# Reading an antibody interface on a DUF1127 protein

The target is a DUF1127 domain-containing protein from Caulobacteraceae, possibly one domain of a longer chain. Its site combines a helix with neighboring loops and strands, and the binder is an antibody Fv.

Target sequence: MAGWVIAVLLERPGARAPARRYFAVGRAERAEAEWTAVDMAIGLGEQVCASPVGGQEPVEAMAELSAARMKTLGLAPGERRDLGELRPRRWLSR

Starting heavy and light chains: VH: EVQLVESGAEVKKPGSSVKVSCMASGGTFSNYAISWVRQAPGQGLEWMGGIIHIYGIKNYAQKFQGRVTITADASTSTVYMELSSLRSEDTAVYYCARRTLLKSEDKHYRAMDVWGQGTTVTVSS VL: QSALTQPASLSGSPGQSITISCSGSSSDVDDFDYVSWYQQHPGKAPKLIIYDVSKRPSGVSDRLSGSKSGTTASLTISGLQAEDEADYYCSSKDNSAKDVFGGGTKLTVL

The predicted pose of the binder on its target:
Amino acid sequence: MAGWVIAVLLERPGARAPARRYFAVGRAERAEAEWTAVDMAIGLGEQVCASPVGGQEPVEAMAELSAARMKTLGLAPGERRDLGELRPRRWLSR
Amino acid sequence: EVQLVESGAEVKKPGSSVKVSCMASGGTFSNYAISWVRQAPGQGLEWMGGIIHIYGIKNYAQKFQGRVTITADASTSTVYMELSSLRSEDTAVYYCARRTLLKSEDKHYRAMDVWGQGTTVTVSS
Amino acid sequence: QSALTQPASLSGSPGQSITISCSGSSSDVDDFDYVSWYQQHPGKAPKLIIYDVSKRPSGVSDRLSGSKSGTTASLTISGLQAEDEADYYCSSKDNSAKDVFGGGTKLTVL
């Protein structure tokens, strides 16, 4: 079983730039992981950007996670996790 | 006011495919996620899958994975659902439904707040 | 077979209140912060009546209210009227963010 780290670009009214929020999703299919990340962002009451801002895509697959990496990072198969808005270097490194 | 208009009823033979259309009018199509939900005679509602067309993202119920394909044509504000390898058990009314991607104070996001009228698909030999 | 369990049928008399339950388990559904309810009259498309557990869309009667406790959501209809006779479905997300519906409840007003 593989997983994904997905970045979602969030509108921040009153700020100069949108924010990125990161989600880990224990689903091998990228499209399912992307769908899950958007759903999680909306569930937090956030507005996902409709178009790219500053070269950043509204929804972006940042890393594919092998089953071994998921086990090391403590992400169960099928689990989804909000990683917050700070770049999750541990999750993005090989 | 947002409306979803579906294509007309279909009669199909087992083993064939059907493609149902769902045209959106009113509102801003780029702000929609469209789901397909079917209902067999006398049965409950069953989610088949959906599309967030502005991000090119699709999600399918596992039961239909490999048989269902959902696509969109933004120039006509239309979403399509194609179901292949039809069986008699696929006889149902097929609904499209939208949820908004916009955050707002009167929020129906994550819920299917506008529905098409339904398309009856009959699969018989 | 649905991850959300509803009674198959319920009945009530005009003017009474009735409550329809929708139960899931934490292993099969996400959580119940986003439960929605749909009303379906015969031959019609479903209509959203409750979203986010307890919120009503514009145009939906305040006789309809929603709540939850743990992994059980409830739809309460007060002051039953003949027009409330319909099928009712709850919906939530499963653990893969796919939409799921309860099996539906046929409400009869006697």

Numbering runs sequentially along each chain, without an antibody scheme. The structures are computed rather than measured, so read every effect on binding as a prediction. Each variant is built on the current lead, initially the starting design, and compared with it.

## 1. Heavy L101N and light N95H

Heavy L101 hydrogen-bonds through its backbone to target Q47, while light N95 grazes target G78 and R80. What happens with asparagine and histidine here?

Predicted affinity is far lower, and the starting design stays. H95 makes a backbone hydrogen bond to target R27, but N101 loses the Q47 bond and only brushes target I42. Light A97 also loses its bond to target W35, so the damage may span both chains.

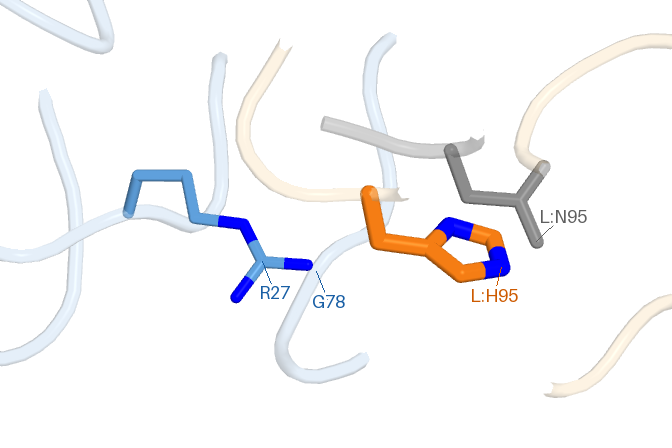
Light N95H near target R27 and G78, with the old side chain gray, the new one orange and target residues blue. Dashes in these pictures mark polar contacts in a single prediction; some don't hold up in repeat predictions, and the text doesn't count them.

## 2. Heavy L102F and light A97S

Heavy L102 hardly reaches target Q47. Light A97 rests on target T36 and D39, with its backbone bonded to W35. What do a ring and a hydroxyl change?

The pair is predicted to be helpful and becomes the current lead. F102 packs against target Q47 and A50, while S97 keeps alanine's contacts and adds hydrogen bonds to D39 and R80. Either could outweigh heavy L101's lost bond to Q47.

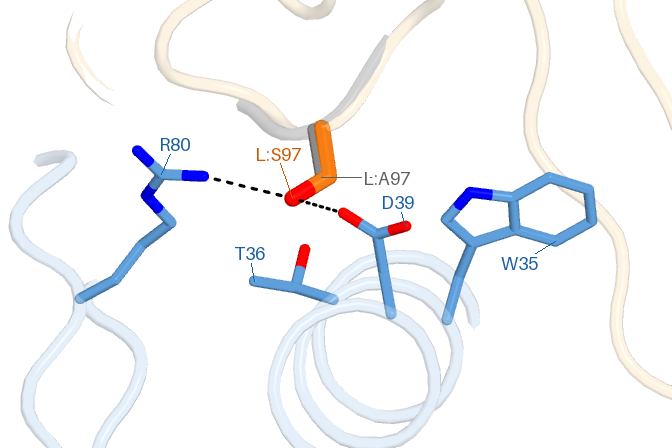
Light A97S among target W35, T36, D39 and R80.

## 3. Heavy L101N and light N95G

Heavy L101 now skims target I42, and light N95 still grazes target G78 and R80. How does asparagine fare with glycine as its partner?

The result is a large predicted loss, leaving the lead unchanged. Both new residues make only faint contact, and heavy F102 leaves target A50. The recurrence of L101N casts suspicion on it, without clearing the light substitutions.

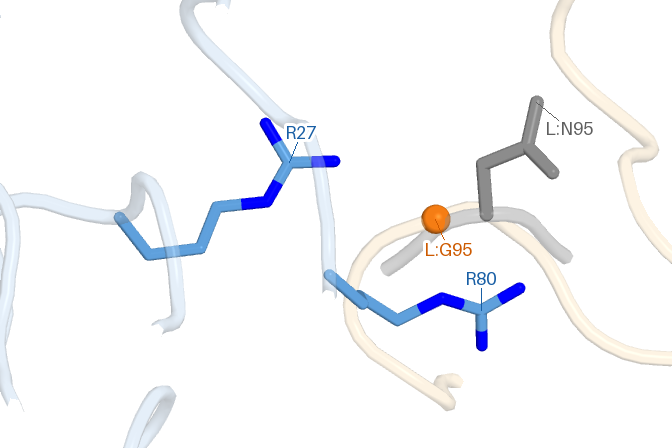
Light N95G beside target R27 and R80.

## 4. Heavy A33I and light Y34Q

Heavy A33 has no stable target contact. Light Y34 packs against target G43 and hydrogen-bonds to its backbone. What follows from enlarging one and shrinking the other?

This is expected to enhance affinity, and both substitutions join the lead. Although Q34 scarcely meets G43, I33 reaches target W35 and heavy L101 settles against target I42 and V48. The added nonpolar packing plausibly outweighs the tyrosine's lost contacts.

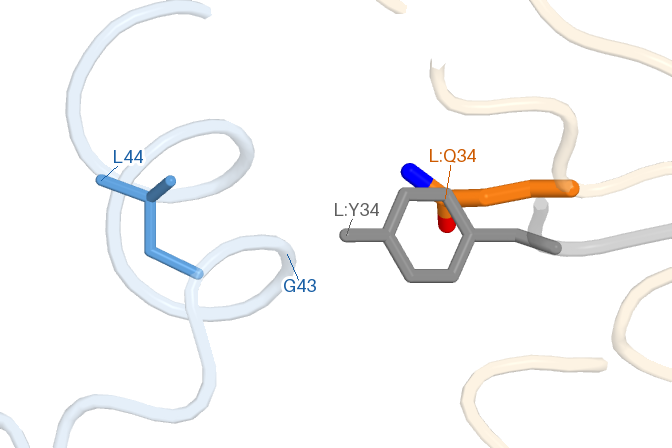
Light Y34Q near target G43 and L44.

## 5. Heavy L101G and F102A

Heavy L101 covers target I42 and V48, and heavy F102 covers V48 and A50. How much does their bulk matter?

Trimming both is predicted to be very harmful, so the lead stands. G101 merely brushes I42, A102 brushes target Q47, and heavy K103 loses its backbone bond to Q47. The small residues probably leave this nonpolar patch poorly covered.

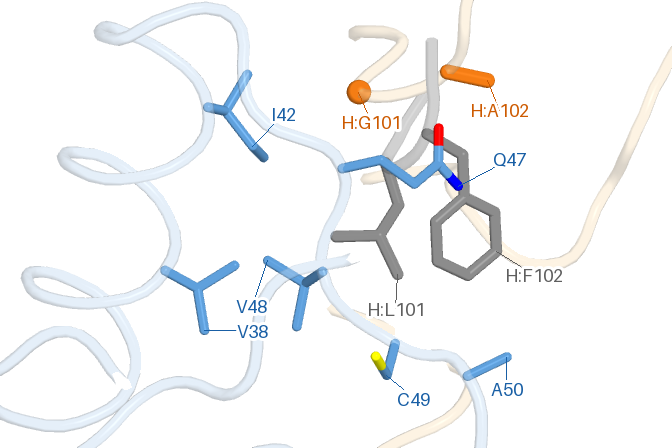
Heavy L101G and F102A with target V38, I42 and Q47 to A50.

## 6. Heavy Y55Q and L101K

Heavy Y55 packs on target V38, P58 and V59 and hydrogen-bonds to the C49 backbone. Heavy L101 lies against target I42 and V48. Can flexible polar residues serve instead?

Predicted affinity falls steeply, and neither is kept. Q55 makes only glancing contacts, K101 has no steady partner, and heavy F102 loses its packing. These hydrophobic surfaces likely offer little to an amide or a charge.

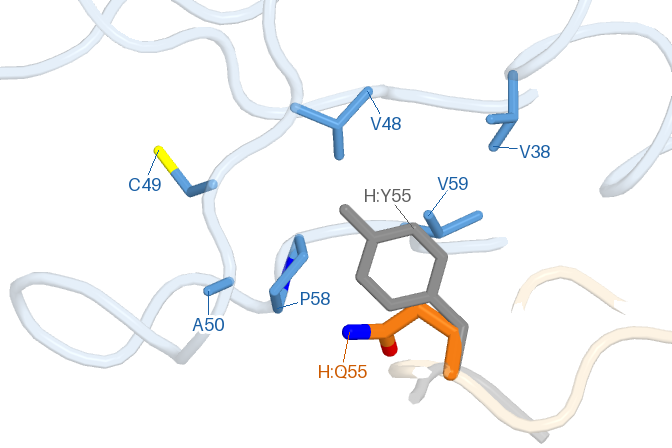
Heavy Y55Q facing target V38, C49, P58 and V59.

## 7. Heavy I33V and light S97G

Heavy I33 touches target W35. Light S97 bonds to W35 through its backbone, and both packs on and hydrogen-bonds to target D39. What if each gets a little smaller?

The pair is expected to reduce affinity sharply and is dropped. V33 still meets W35, but G97 retains only its backbone bond. Losing serine's hold on D39 is a likely cause, though heavy L101 also leaves target V48.

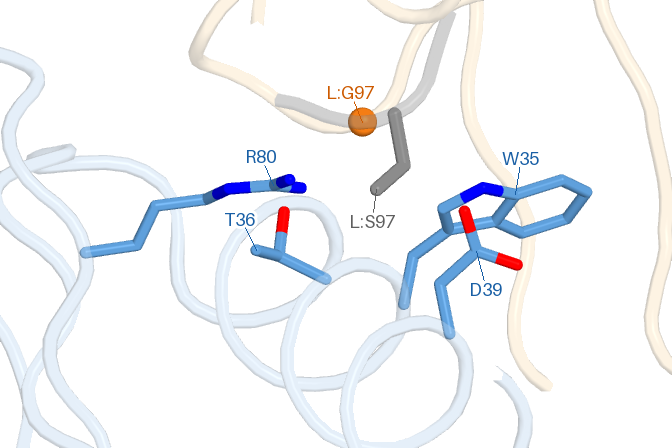
Light S97G near target W35, T36, D39 and R80.

## 8. Heavy G50Y and R99T

Heavy G50 sits at the edge of target W35, and heavy R99 forms a salt bridge with target D39. How do tyrosine and threonine compare?

They bring a large predicted loss, and the lead holds. The model finds no reliable binding arrangement, so there are no contacts to explain it. Threonine cannot form the salt bridge, and tyrosine may crowd its surroundings.

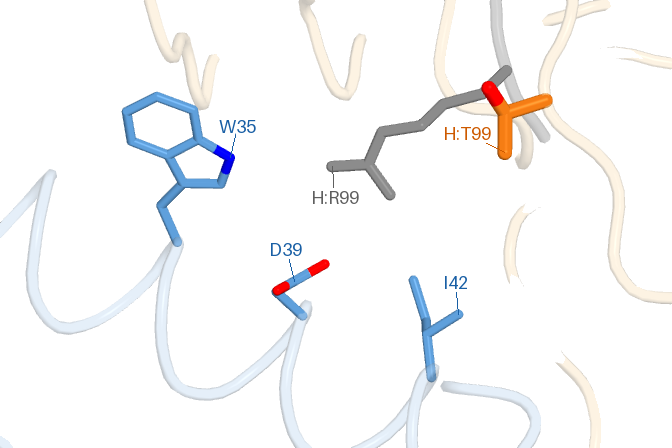
Heavy R99T with target W35, D39 and I42.

## 9. Heavy G50W and Y55N

Heavy G50 barely meets target W35, while heavy Y55 spans target V38, C49, P58 and V59. Can aromatic bulk move from one position to the other?

The exchange is predicted to be very harmful and is not adopted. Again the placement is too uncertain to interpret. Crowding at heavy 50, lost coverage at heavy 55, or both could be responsible.

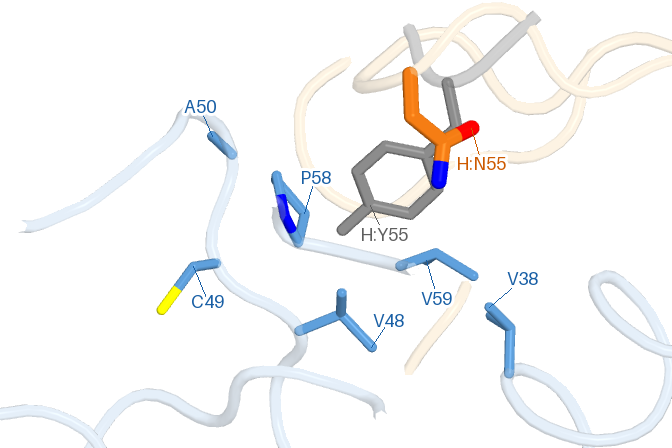
Heavy Y55N with target V38, C49, P58 and V59.

## 10. Heavy G50F and R110L

Heavy G50 grazes target W35. Heavy R110 lies along target I42 and G43, hydrogen-bonding to the G43 backbone. What comes of making both hydrophobic?

Predicted affinity is much lower, so the lead remains. F50 does pack on W35, but heavy N59 loses that contact and L110 gives up arginine's interactions. The ring may displace useful contacts as the binder shifts.

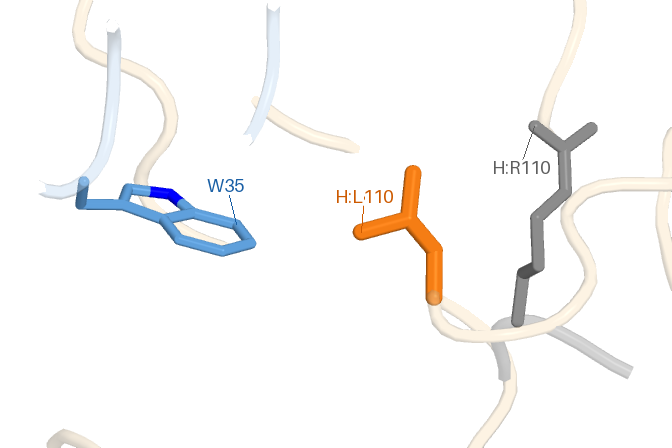
Heavy R110L near target W35, with the old binder laid onto the new pose.

## 11. Heavy I33R and I51P

Heavy I33 packs against target W35, which heavy I51 only skims. How are a positive charge and a proline received?

A large predicted loss rules them out. R33 leaves W35 and merely approaches target D39 and I42, while heavy R99 loses its D39 salt bridge. The arginines may compete, and P51, still skimming W35, could distort the backbone.

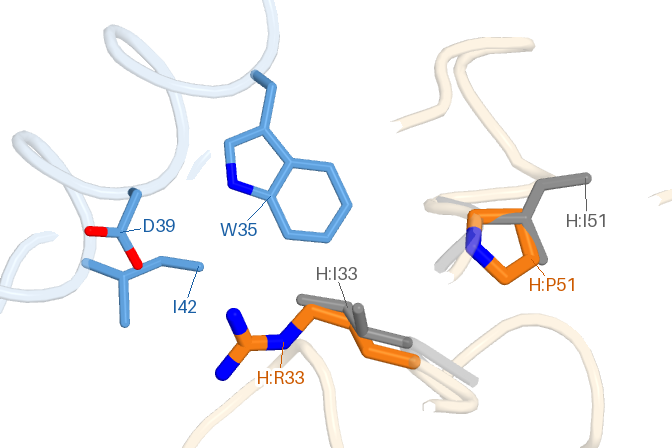
Heavy I33R and I51P with target W35, D39 and I42.

## 12. Heavy F102K and K103R

Heavy F102 rests on target V48 and A50, and the heavy K103 backbone bonds to target Q47. What do lysine and arginine do here?

They are predicted to be harmless, with no clear gain to displace the lead. R103 preserves the backbone bond, and K102 forms a salt bridge with target E11. That pairing may compensate for the lost packing.

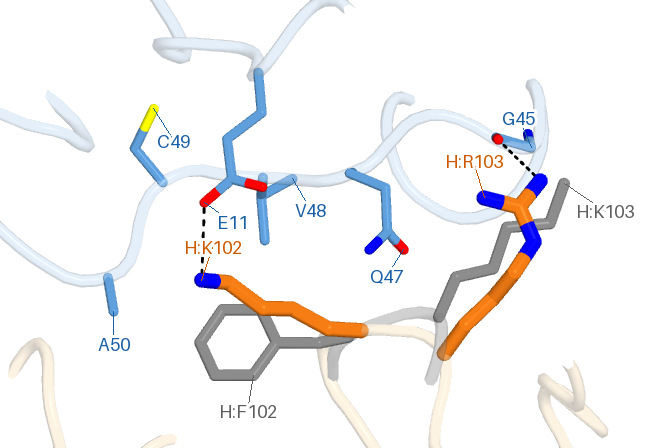
Heavy F102K and K103R with target E11, Q47, V48 and A50.

## 13. Light D30W and K93R

Light D30 makes a salt bridge with target R80, and light K93 lies against target D39. What changes with tryptophan and arginine?

Predicted affinity is about the same, and the lead is retained. W30 packs on R80, light D31 takes over that salt bridge, and R93 adds one with D39. The rearranged contacts seem roughly equivalent to the old ones.

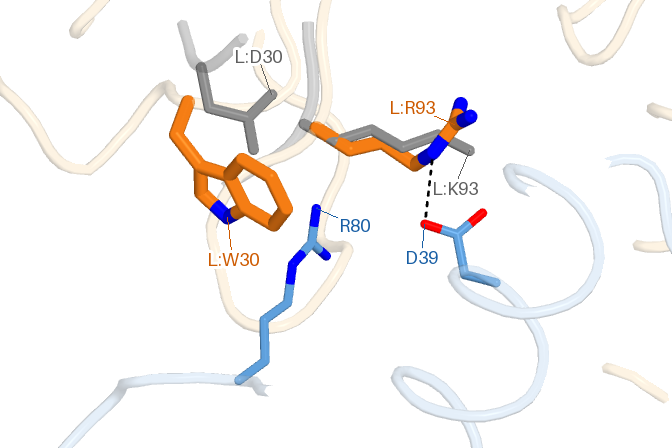
Light D30W and K93R beside target R80 and D39.

## 14. Heavy G50I and R110K

Heavy G50 lies just beside target W35, while heavy R110 contacts target I42 and G43. How does a branched side chain fare alongside a charge-preserving swap?

This variant is expected to reduce affinity greatly and is set aside. I50 reaches W35 and K110 keeps most of arginine's interactions, but heavy Y55 leaves target V38 and heavy L101 leaves target V48. Bulk at heavy 50 is again suspect, though never tested alone.

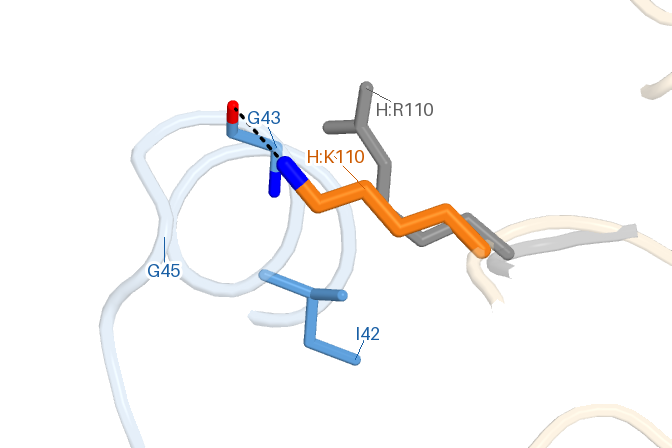
Heavy R110K near target I42, G43 and G45.

## 15. Heavy Y55V and F102V

Heavy Y55 contacts target V38, C49, P58 and V59, and heavy F102 contacts target V48 and A50. Can valine stand in for both rings?

The predicted loss is large, and the lead keeps its rings. V55 retains P58 and V59 but loses V38 and the C49 bond, while V102 shifts to target Q47. Hydrophobicity without reach appears insufficient.

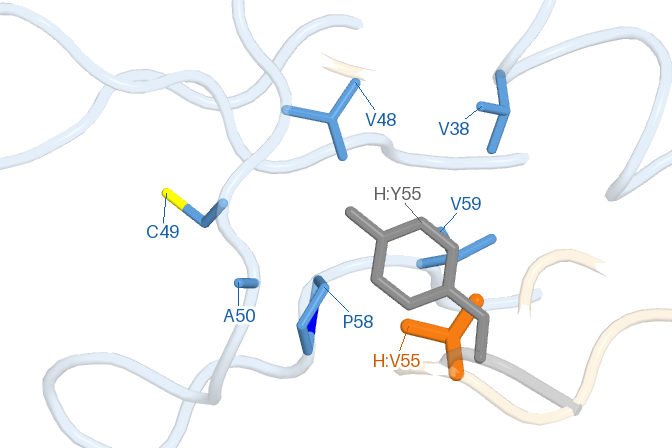
Heavy Y55V facing target V38, C49, P58 and V59.

## 16. Heavy Y55F and light S97G

Heavy Y55 hydrogen-bonds to the target C49 backbone amid its packing contacts, and light S97 hydrogen-bonds to target D39. What happens without their hydroxyls?

Predicted affinity is far lower, and neither substitution is carried forward. F55 packs on target V48, A50, P58 and V59, and G97 keeps its backbone bond to target W35, but the C49 and D39 bonds disappear. Since S97G also features in variant 7, the tyrosine hydroxyl's own contribution remains uncertain.

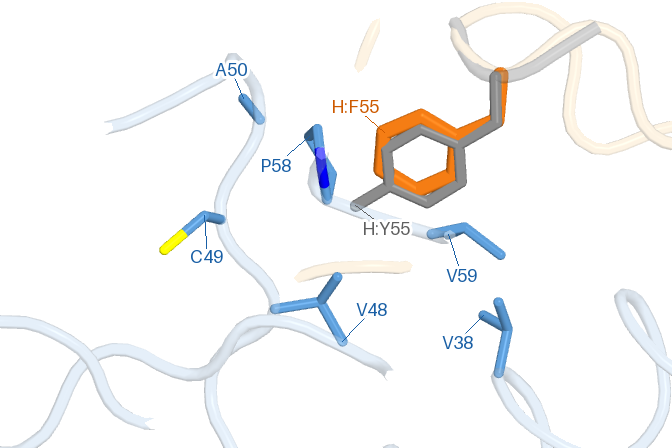
Heavy Y55F with target V48, C49, A50, P58 and V59.

## What the predictions favor

The best design is variant 4, carrying heavy A33I and L102F with light Y34Q and A97S. Its interface is confidently modelled, and its predicted affinity is far higher than the starting design's.

Final heavy and light chains: VH: EVQLVESGAEVKKPGSSVKVSCMASGGTFSNYIISWVRQAPGQGLEWMGGIIHIYGIKNYAQKFQGRVTITADASTSTVYMELSSLRSEDTAVYYCARRTLFKSEDKHYRAMDVWGQGTTVTVSS VL: QSALTQPASLSGSPGQSITISCSGSSSDVDDFDQVSWYQQHPGKAPKLIIYDVSKRPSGVSDRLSGSKSGTTASLTISGLQAEDEADYYCSSKDNSSKDVFGGGTKLTVL

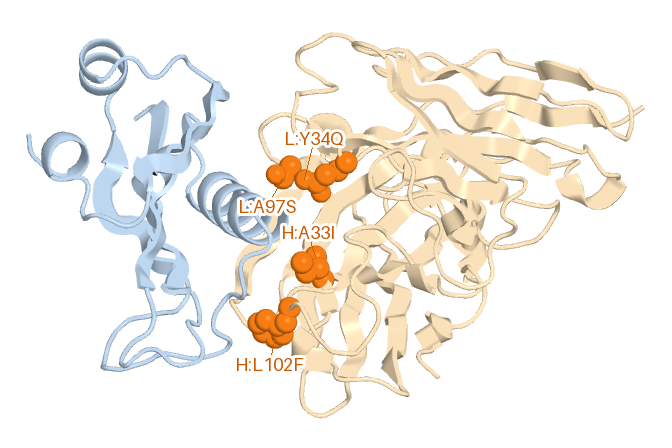
The final complex, with the target pale blue, the binder pale orange and side chains that differ from the start as orange spheres.

Because substitutions come in pairs, preferences at single positions are inferences. The predictions favor nonpolar coverage of target W35 by heavy I33, I52 and I57, and of target I42 and V48 by heavy L101. Tyrosine at heavy 55 suits target V38, P58 and V59 while bonding to the C49 backbone.

Polar contacts complete the site. Target D39 pairs with the positive charge of heavy R99 and the small hydroxyl side chain of light S97, while heavy R110 reaches the target G43 backbone. There is more freedom at heavy 102 and 103 and light 30 and 93, where alternative contacts appear to compensate.

The predictions argue against bulk at heavy 50, small or polar residues at heavy 101, arginine at heavy 33 paired with proline at heavy 51, and glycine at light 97. They also favor keeping tyrosine at heavy 55 and arginine at heavy 99 and 110.